Engineer: A tryptophan on a loop, beside a stretch of beta strands, marks our site on the SnoaL-like domain-containing protein from Zymoseptoria.

The target is: MSKSKASPPQGKTSKVDEPGTSPPSPDISTEELTAMLIKIGHAGMKALNNRDWNGRDDDQNFHKLLSPEFRVRFWNNPKGLSMAENAKWMREFVLEKYPEHRVEVIQVTPKVFEKEGTAVMYTECDEHNAPPGVVTRVIYEFKWRKEEDGWRCFHMSSMRAFQ

The starting 80-residue minibinder is: SRVKLISVKELIKILDEGKYDGFYLSNINNNVMVIIKGDKATIKIPDVSDEEKDEEVEIEKSELKEYLKKFEDYLVILSE

Computed backbone of the complex, before any changes:
């Protein structure tokens, strides 16, 4: 007499095995999106400090989170840049001149507009050593929207902290 | 200092209570910079067209509250 009574397991899978490789689900809750945006804000600045232009060390893989329409727009460059153009600008005008440049994240402040399907994320930072020995407070603004396959960043800018 | 995100309505209530050198207004499509210096306020509105220059308006600081009502649906970014 065998006494085997095993129920079939439920067919549930976890989606946490590949962090940062997919845009946040269009069905994600506001609370979950807010938490993910905080992590993305920190990861993006870590990738810059590591000179990781491919996102290889970025747990969130920020490059995969960009909209095809993504533009970087700074007050000193109002025409806007693609991600590739921005990376080239950063290398040529900042990092080659100031190899000790580093960004220290002070706070990441997201805000989700659930009804509009949009969000903003403010990353308050201290920029170090551009030029050497100087610390400059900068606020980076990232604009996000719900797209067909998930939430994507479509705009980045920076703003100077006021004295 | 820390970034605070408030409504324009709230900004108007507190504008006289402190000294602010400036702040930003933002919605999904536009960013506006307000610079306060003495009795003047300068409002810069970036032109998203590649062929045009940013719009810049200078007003009296005393007129700022009324001017800000035009941006009621914008988010205010304060850096204290």
């Amino acid at each position: 007499m065998s006494k085997s009574k095993a129920s079939p397991p439920q067919g549930k899978t976890s989606k946490v095995d590949e962090p940062g490789t997919s845009p946040p689900s269009p069905d994600i809750s506001t609370e979950e999106l807010t938490a993910m945006l905080i992590k993305i804000g920190h990861a993006g600045m870590k990738a810059l400090n590591n000179r990781d232009w491919n996102g290889r060390d970025d747990d969130q893989n920020f490059h995969k989170l960009l909209s095809p329409e993504f533009r970087v727009r700074f007050w000193n460059n109002p025409k806007g840049l693609s991600m590739a153009e921005n990376a080239k600008w950063m290398r040529e005008f900042v990092l080659e001149k100031y190899p000790e440049h580093r960004v220290e994240v002070i706070q990441v402040t997201p805000k989700v507009f659930e009804k509009e399907g949009t969000a903003v994320m403010y990353t308050e930072c201290d920029e170090h050593n551009a030029p050497p020995g100087v610390v400059t407070r900068v606020i980076y603004e990232f604009k996000w929207r719900k797209e067909e396959d998930g939430w994507r960043c479509f705009h980045m800018s920076s703003m100077r902290a006021f004295q | 200092s820390r970034v605070k995100l408030i409504s324009v309505k709230e900004l108007i209530k507190i504008l006289d209570e402190g000294k602010y050198d400036g702040f930003y207004l933002s919605n999904i499509n536009n960013n506006v910079m307000v610079i306060i210096k003495g009795d003047k306020a300068t409002i810069k509105i970036p032109d998203v067209s590649d062929e045009e220059k940013d719009e810049e308006v200078e007003i009296e600081k005393s007129e700022l509250k009324e001017y800000l009502k035009k941006f009621e649906d914008y988010l205010v970014i304060l850096s204290e």

Analyst: Every structure and outcome here is a computed prediction about the interface, not a measurement.

Engineer: Is the binder edit F23A something I'd regret ordering?

Analyst: Not really; predicted binding is about unchanged. F23 only grazes target F162, and alanine has no steady contact. The pose shifts, with binder V3 trading target E124 for R137, M159 and A161. The start remains the running best.

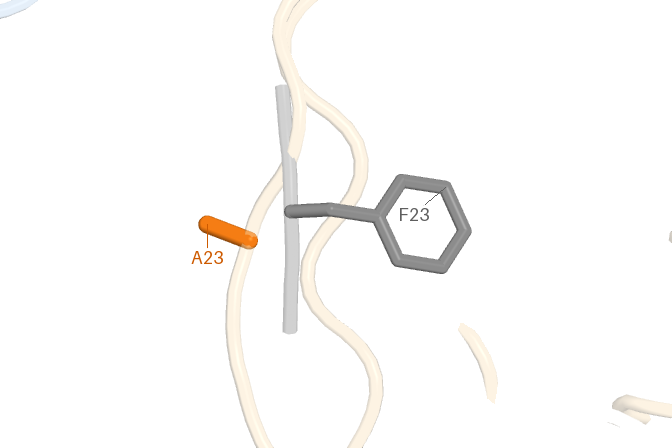
F23A with the old binder laid onto the new pose, old side chain gray and new orange; target residues, blue elsewhere, are too distant to draw. Here and below, any dashes link polar atoms that lie close in one sampled model; a bond that most other predictions lack is treated as absent in the text.

Engineer: Is the S26Q mutant a stronger binder?

Analyst: No, it's predicted to be weaker. S26, on the binder's second strand, hydrogen-bonds to target E141. Glutamine may be too long there, though the mutant has no reliable pose to confirm that.

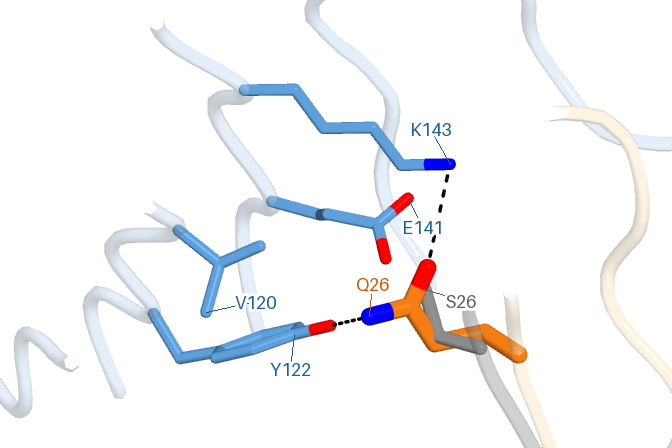
S26Q with target V120, Y122, E141 and K143.

Engineer: How does D21E/G22D affect recognition of the target?

Analyst: Predicted recognition suffers. Binder loop residue D21 rests on target F162, which G22 just brushes. The mutant's placement is uncertain, and neither edit can be blamed alone.

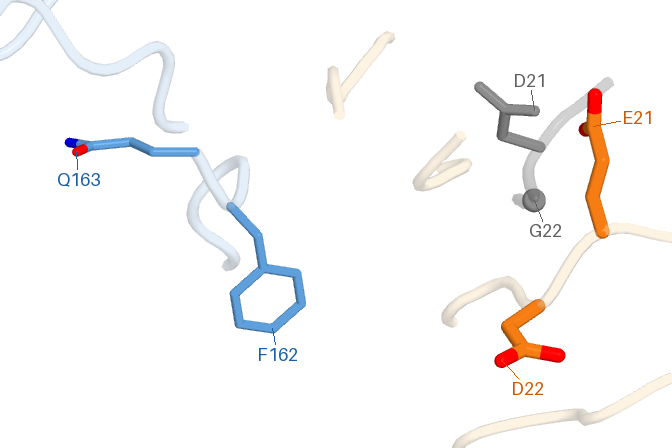
D21E/G22D with target F162 and Q163.

Engineer: Is G22F deleterious to binding?

Analyst: Yes, deleterious in the prediction. A large ring replaces glycine on the second strand, beside target F162. Crowding is plausible, but no dependable pose emerges.

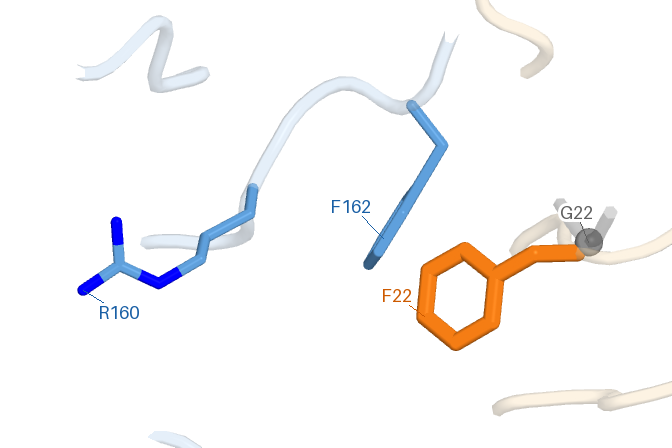
G22F with target R160 and F162.

Engineer: Determine whether binding rises after Y24D.

Analyst: No, predicted binding falls sharply. Y24, on the second strand, lies against target W75, M159 and F162 and hydrogen-bonds to the R160 backbone. The new pose is unresolved, but a short, charged aspartate presumably cannot cover that greasy patch.

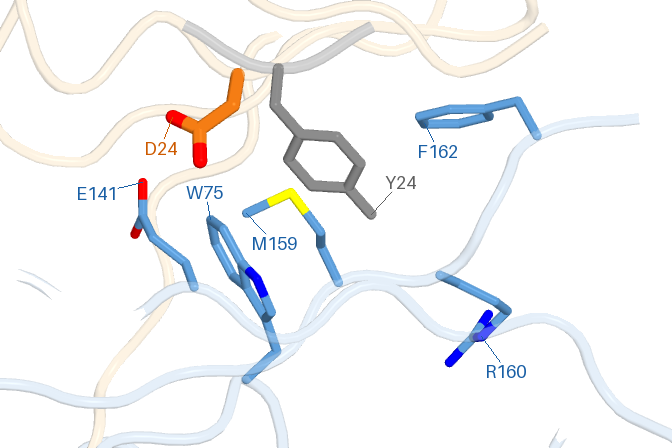
Y24D laid onto the earlier pose, with target W75, M159, R160 and F162.

Engineer: What's R2E likely to do to binding?

Analyst: Likely diminish it. Binder loop residue R2 hydrogen-bonds to target Q107 near the positive R137. Reversing the charge might seem helpful, yet the mutant has no trustworthy pose, and the contacts don't settle why.

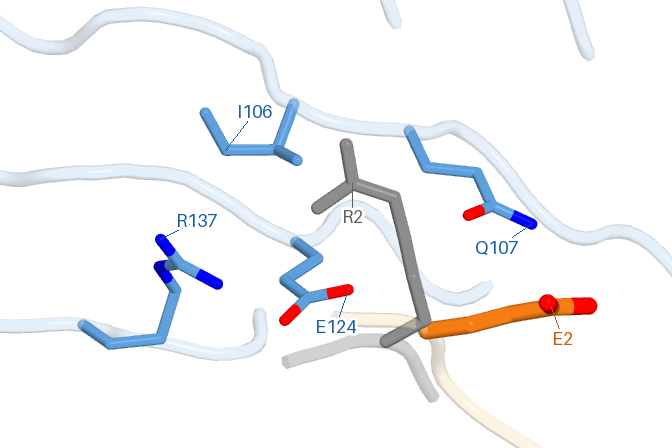
R2E with target Q107, E124 and R137.

Engineer: Would I regret ordering S26K?

Analyst: Probably; predicted binding gets far worse. Lysine could in principle pair with serine's partner, target E141, but no convincing pose appears. With glutamine also losing, I infer that space is tight.

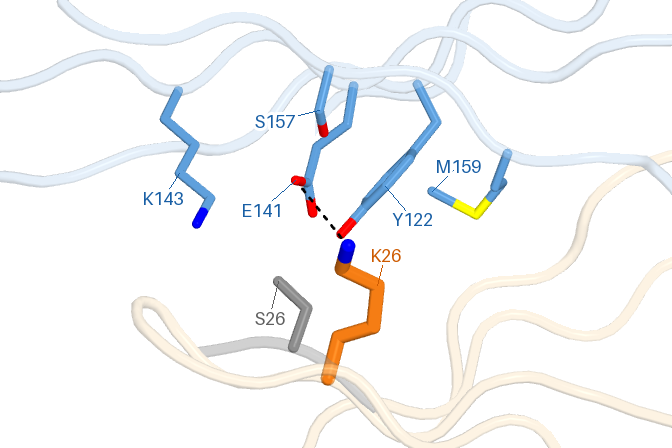
S26K with target Y122, E141 and K143.

Engineer: Does Y24Q make a stronger binder?

Analyst: No, a much weaker one is predicted, with no settled pose. Glutamine is uncharged, so the problem it shares with aspartate is probably losing the ring against target W75, M159 and F162.

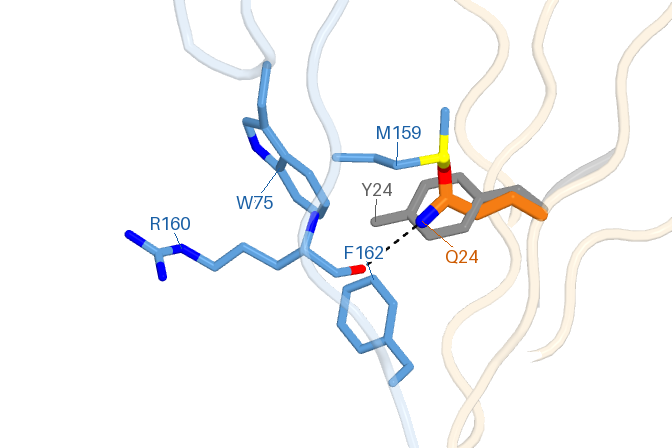
Y24Q with target W75, M159, R160 and F162.

Engineer: Help me understand what G22W does to recognition.

Analyst: Modelled recognition suffers. Glycine's faint contact with target F162 gives way to an uncertain pose. As with phenylalanine, the ring may be too bulky.

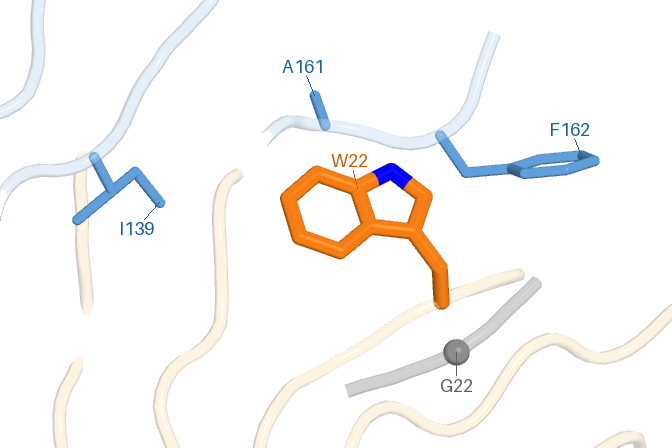
G22W with target I139, A161 and F162.

Engineer: Is S79T deleterious?

Analyst: No, it's predicted to be advantageous. Serine, in the binder's tail, touches target A161. Threonine keeps that, reaches I139 and hydrogen-bonds to the F162 backbone, while binder L5 gains target K111. The added methyl probably suits this nonpolar spot. This mutant becomes the running best.

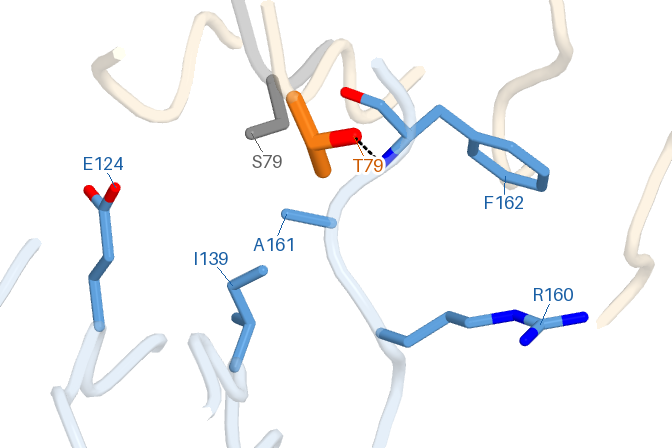
S79T with target I139, A161 and F162.

Engineer: Does binding rise when N31D/V48T is added?

Analyst: Yes, predicted binding rises. N31, on the binder's third strand, touches target W75 and hydrogen-bonds to E141 and K143. Aspartate keeps W75, forms a salt bridge with K143 and hydrogen-bonds to H155, despite the nearby negative E141. Binder position 48 only skims target R73 either way. The contacts point to N31D, but nothing isolates it. Both edits carry forward.

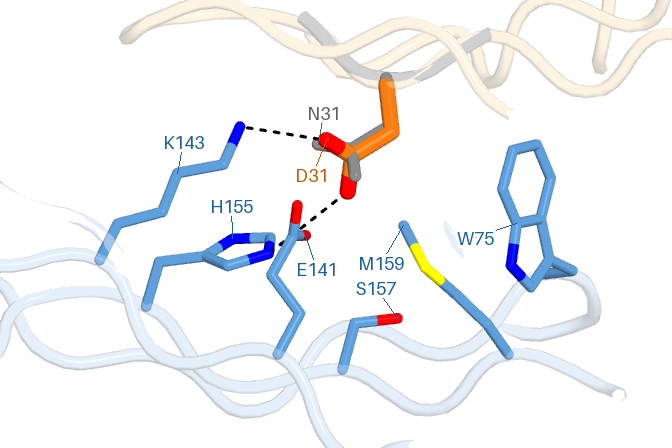
N31D with target W75, E141, K143 and H155.

Engineer: What's D31Y likely to do?

Analyst: Likely diminish binding greatly. Tyrosine abandons target W75, K143 and H155 for M159 and the R160 backbone. The pose shifts, and binder Y24 loses W75 too. The ring seems to cost both the salt bridge and the surrounding fit.

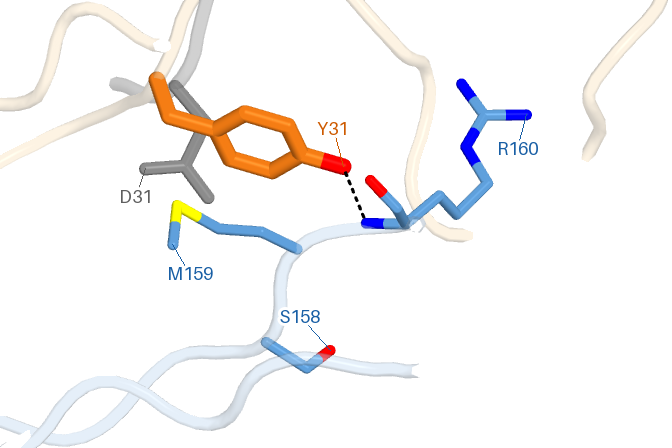
D31Y with target S158, M159 and R160, the old binder laid onto the new pose.

Engineer: Is P46Q an order I'd regret?

Analyst: No, it improves predicted binding. Proline on the fourth strand touches target W75; glutamine touches R73 as well. Binder K44 gains W75 and the D47 backbone hydrogen-bonds to R73, though binder L5 and I35 lose some packing. Removing proline's constraint may let the strand settle closer. P46Q joins the running best.

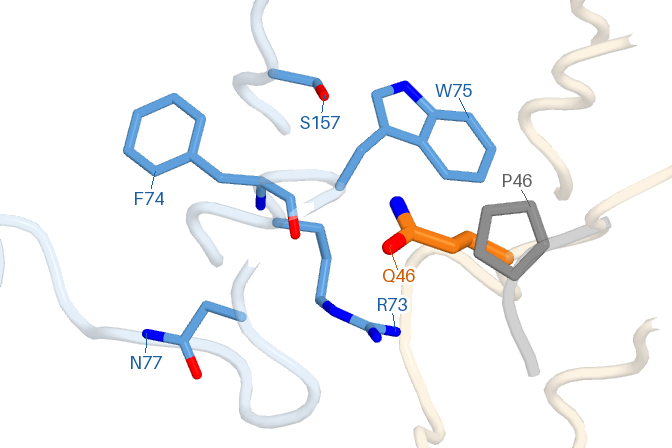
P46Q with target R73 and W75.

Engineer: Is the R2K mutant stronger?

Analyst: No, it's expected to bind about as well. Lysine stays positive but loses the hydrogen bond to target Q107, merely grazing it and E124. That bond appears dispensable. R2 stays.

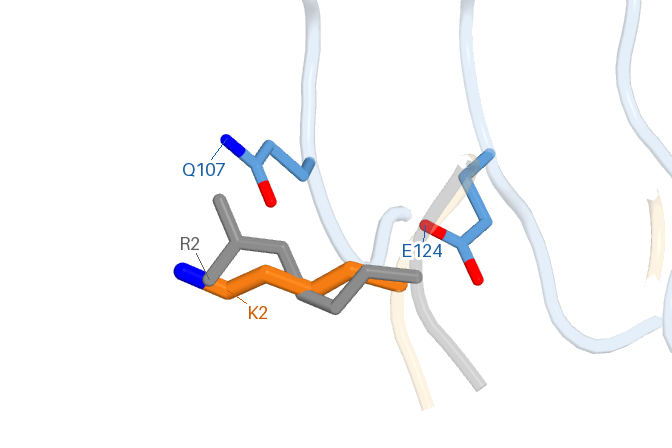
R2K with target Q107 and E124.

Engineer: I wonder how D54Q affects recognition.

Analyst: Recognition is predicted to suffer. Binder loop residue D54 forms a salt bridge with target R73, whereas glutamine rests on P78. Binder E51 also loses its bridge to target R71. The negative charge probably holds this loop against the arginines.

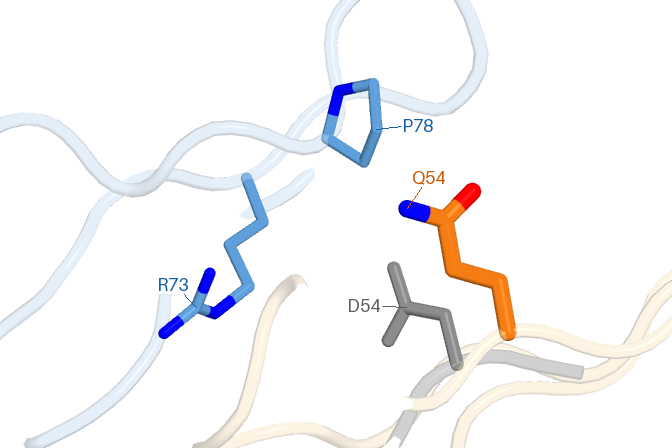
D54Q with target R73 and P78.

Engineer: Does G22V harm binding?

Analyst: No, it's neutral in the prediction. Valine makes fuller contact with target F162 than glycine does, but binder Y24 and M33 lose theirs, perhaps cancelling the gain. Glycine stays.

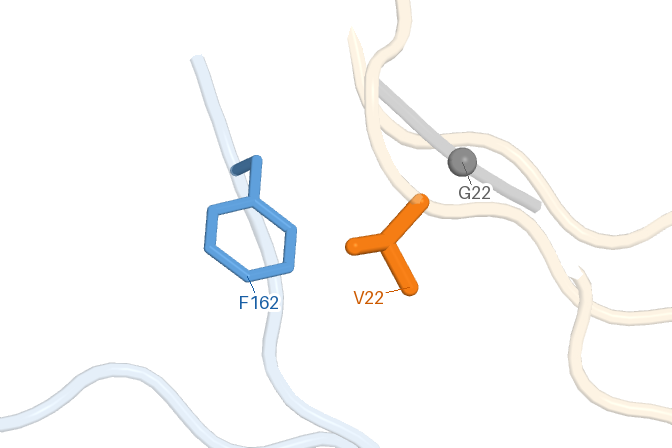
G22V with target F162.

Engineer: Determine whether binding rises with D54Q/I77F.

Analyst: No, computed binding falls steeply. Q54 again trades the target R73 bridge for P78. On the binder's sixth strand, phenylalanine touches target Y122 and M159 as isoleucine does, but binder L5 loses Y122. Since D54Q alone costs less, I77F seems to add harm here, possibly by crowding.

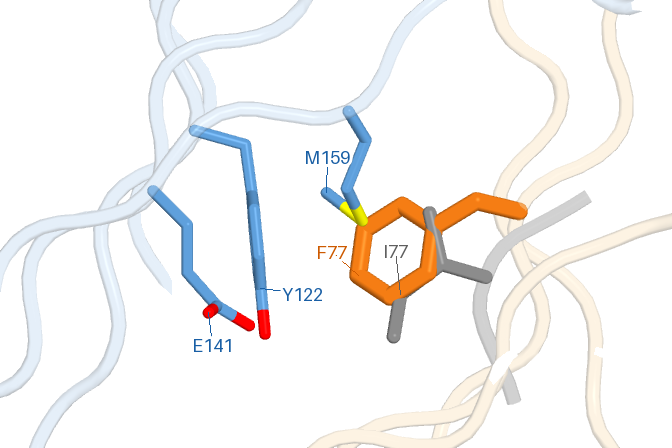
I77F with target Y122, E141 and M159.

Engineer: What's D21P likely to do to binding?

Analyst: Likely nothing. Proline leans on target F162 as aspartate does, suggesting this loop contact needs no charge. The running best is unchanged.

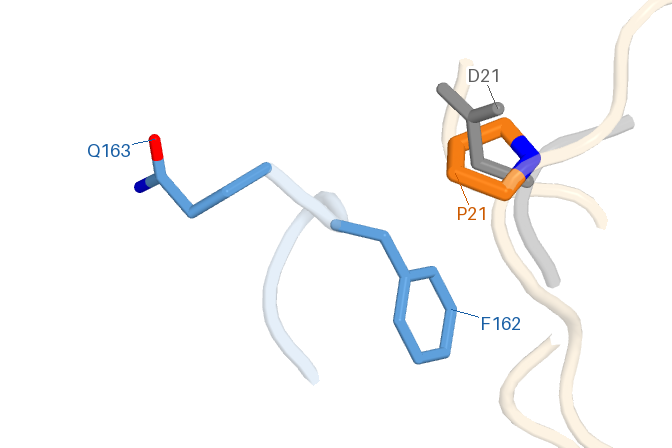
D21P with target F162 and Q163.

Engineer: Which design comes out best overall?

Analyst: The one carrying N31D/P46Q/V48T/S79T, predicted to bind far better than the start, with a confidently modelled interface.

Its sequence is: SRVKLISVKELIKILDEGKYDGFYLSNINNDVMVIIKGDKATIKIQDTSDEEKDEEVEIEKSELKEYLKKFEDYLVILTE

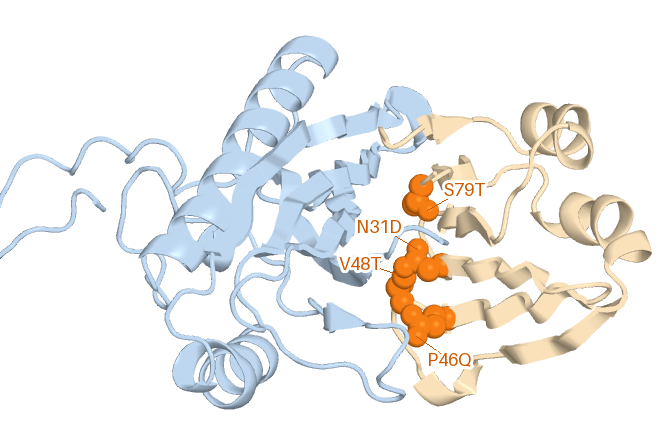
The final complex, target pale blue and binder pale orange, with side chains that differ from the start as orange spheres.

Engineer: So what does this target want from a binder?

Analyst: The predictions favor tyrosine at binder position 24, covering target W75, M159 and F162, and a small hydrogen-bonding residue at 26, facing E141 and K143. Around that core they favor glutamine at 46 against target R73 and W75, an acidic residue at 54 for R73, and threonine at 79 against I139 and A161. Aspartate at 31 pairs with target K143, though its benefit is seen only alongside V48T.

They disfavor replacing the binder's Y24 ring with smaller polar groups, lengthening 26, neutralizing 54, or putting glutamate at 2. Aromatic bulk fares poorly at 22 and 31, and probably at 77, where isoleucine already meets target Y122 and M159.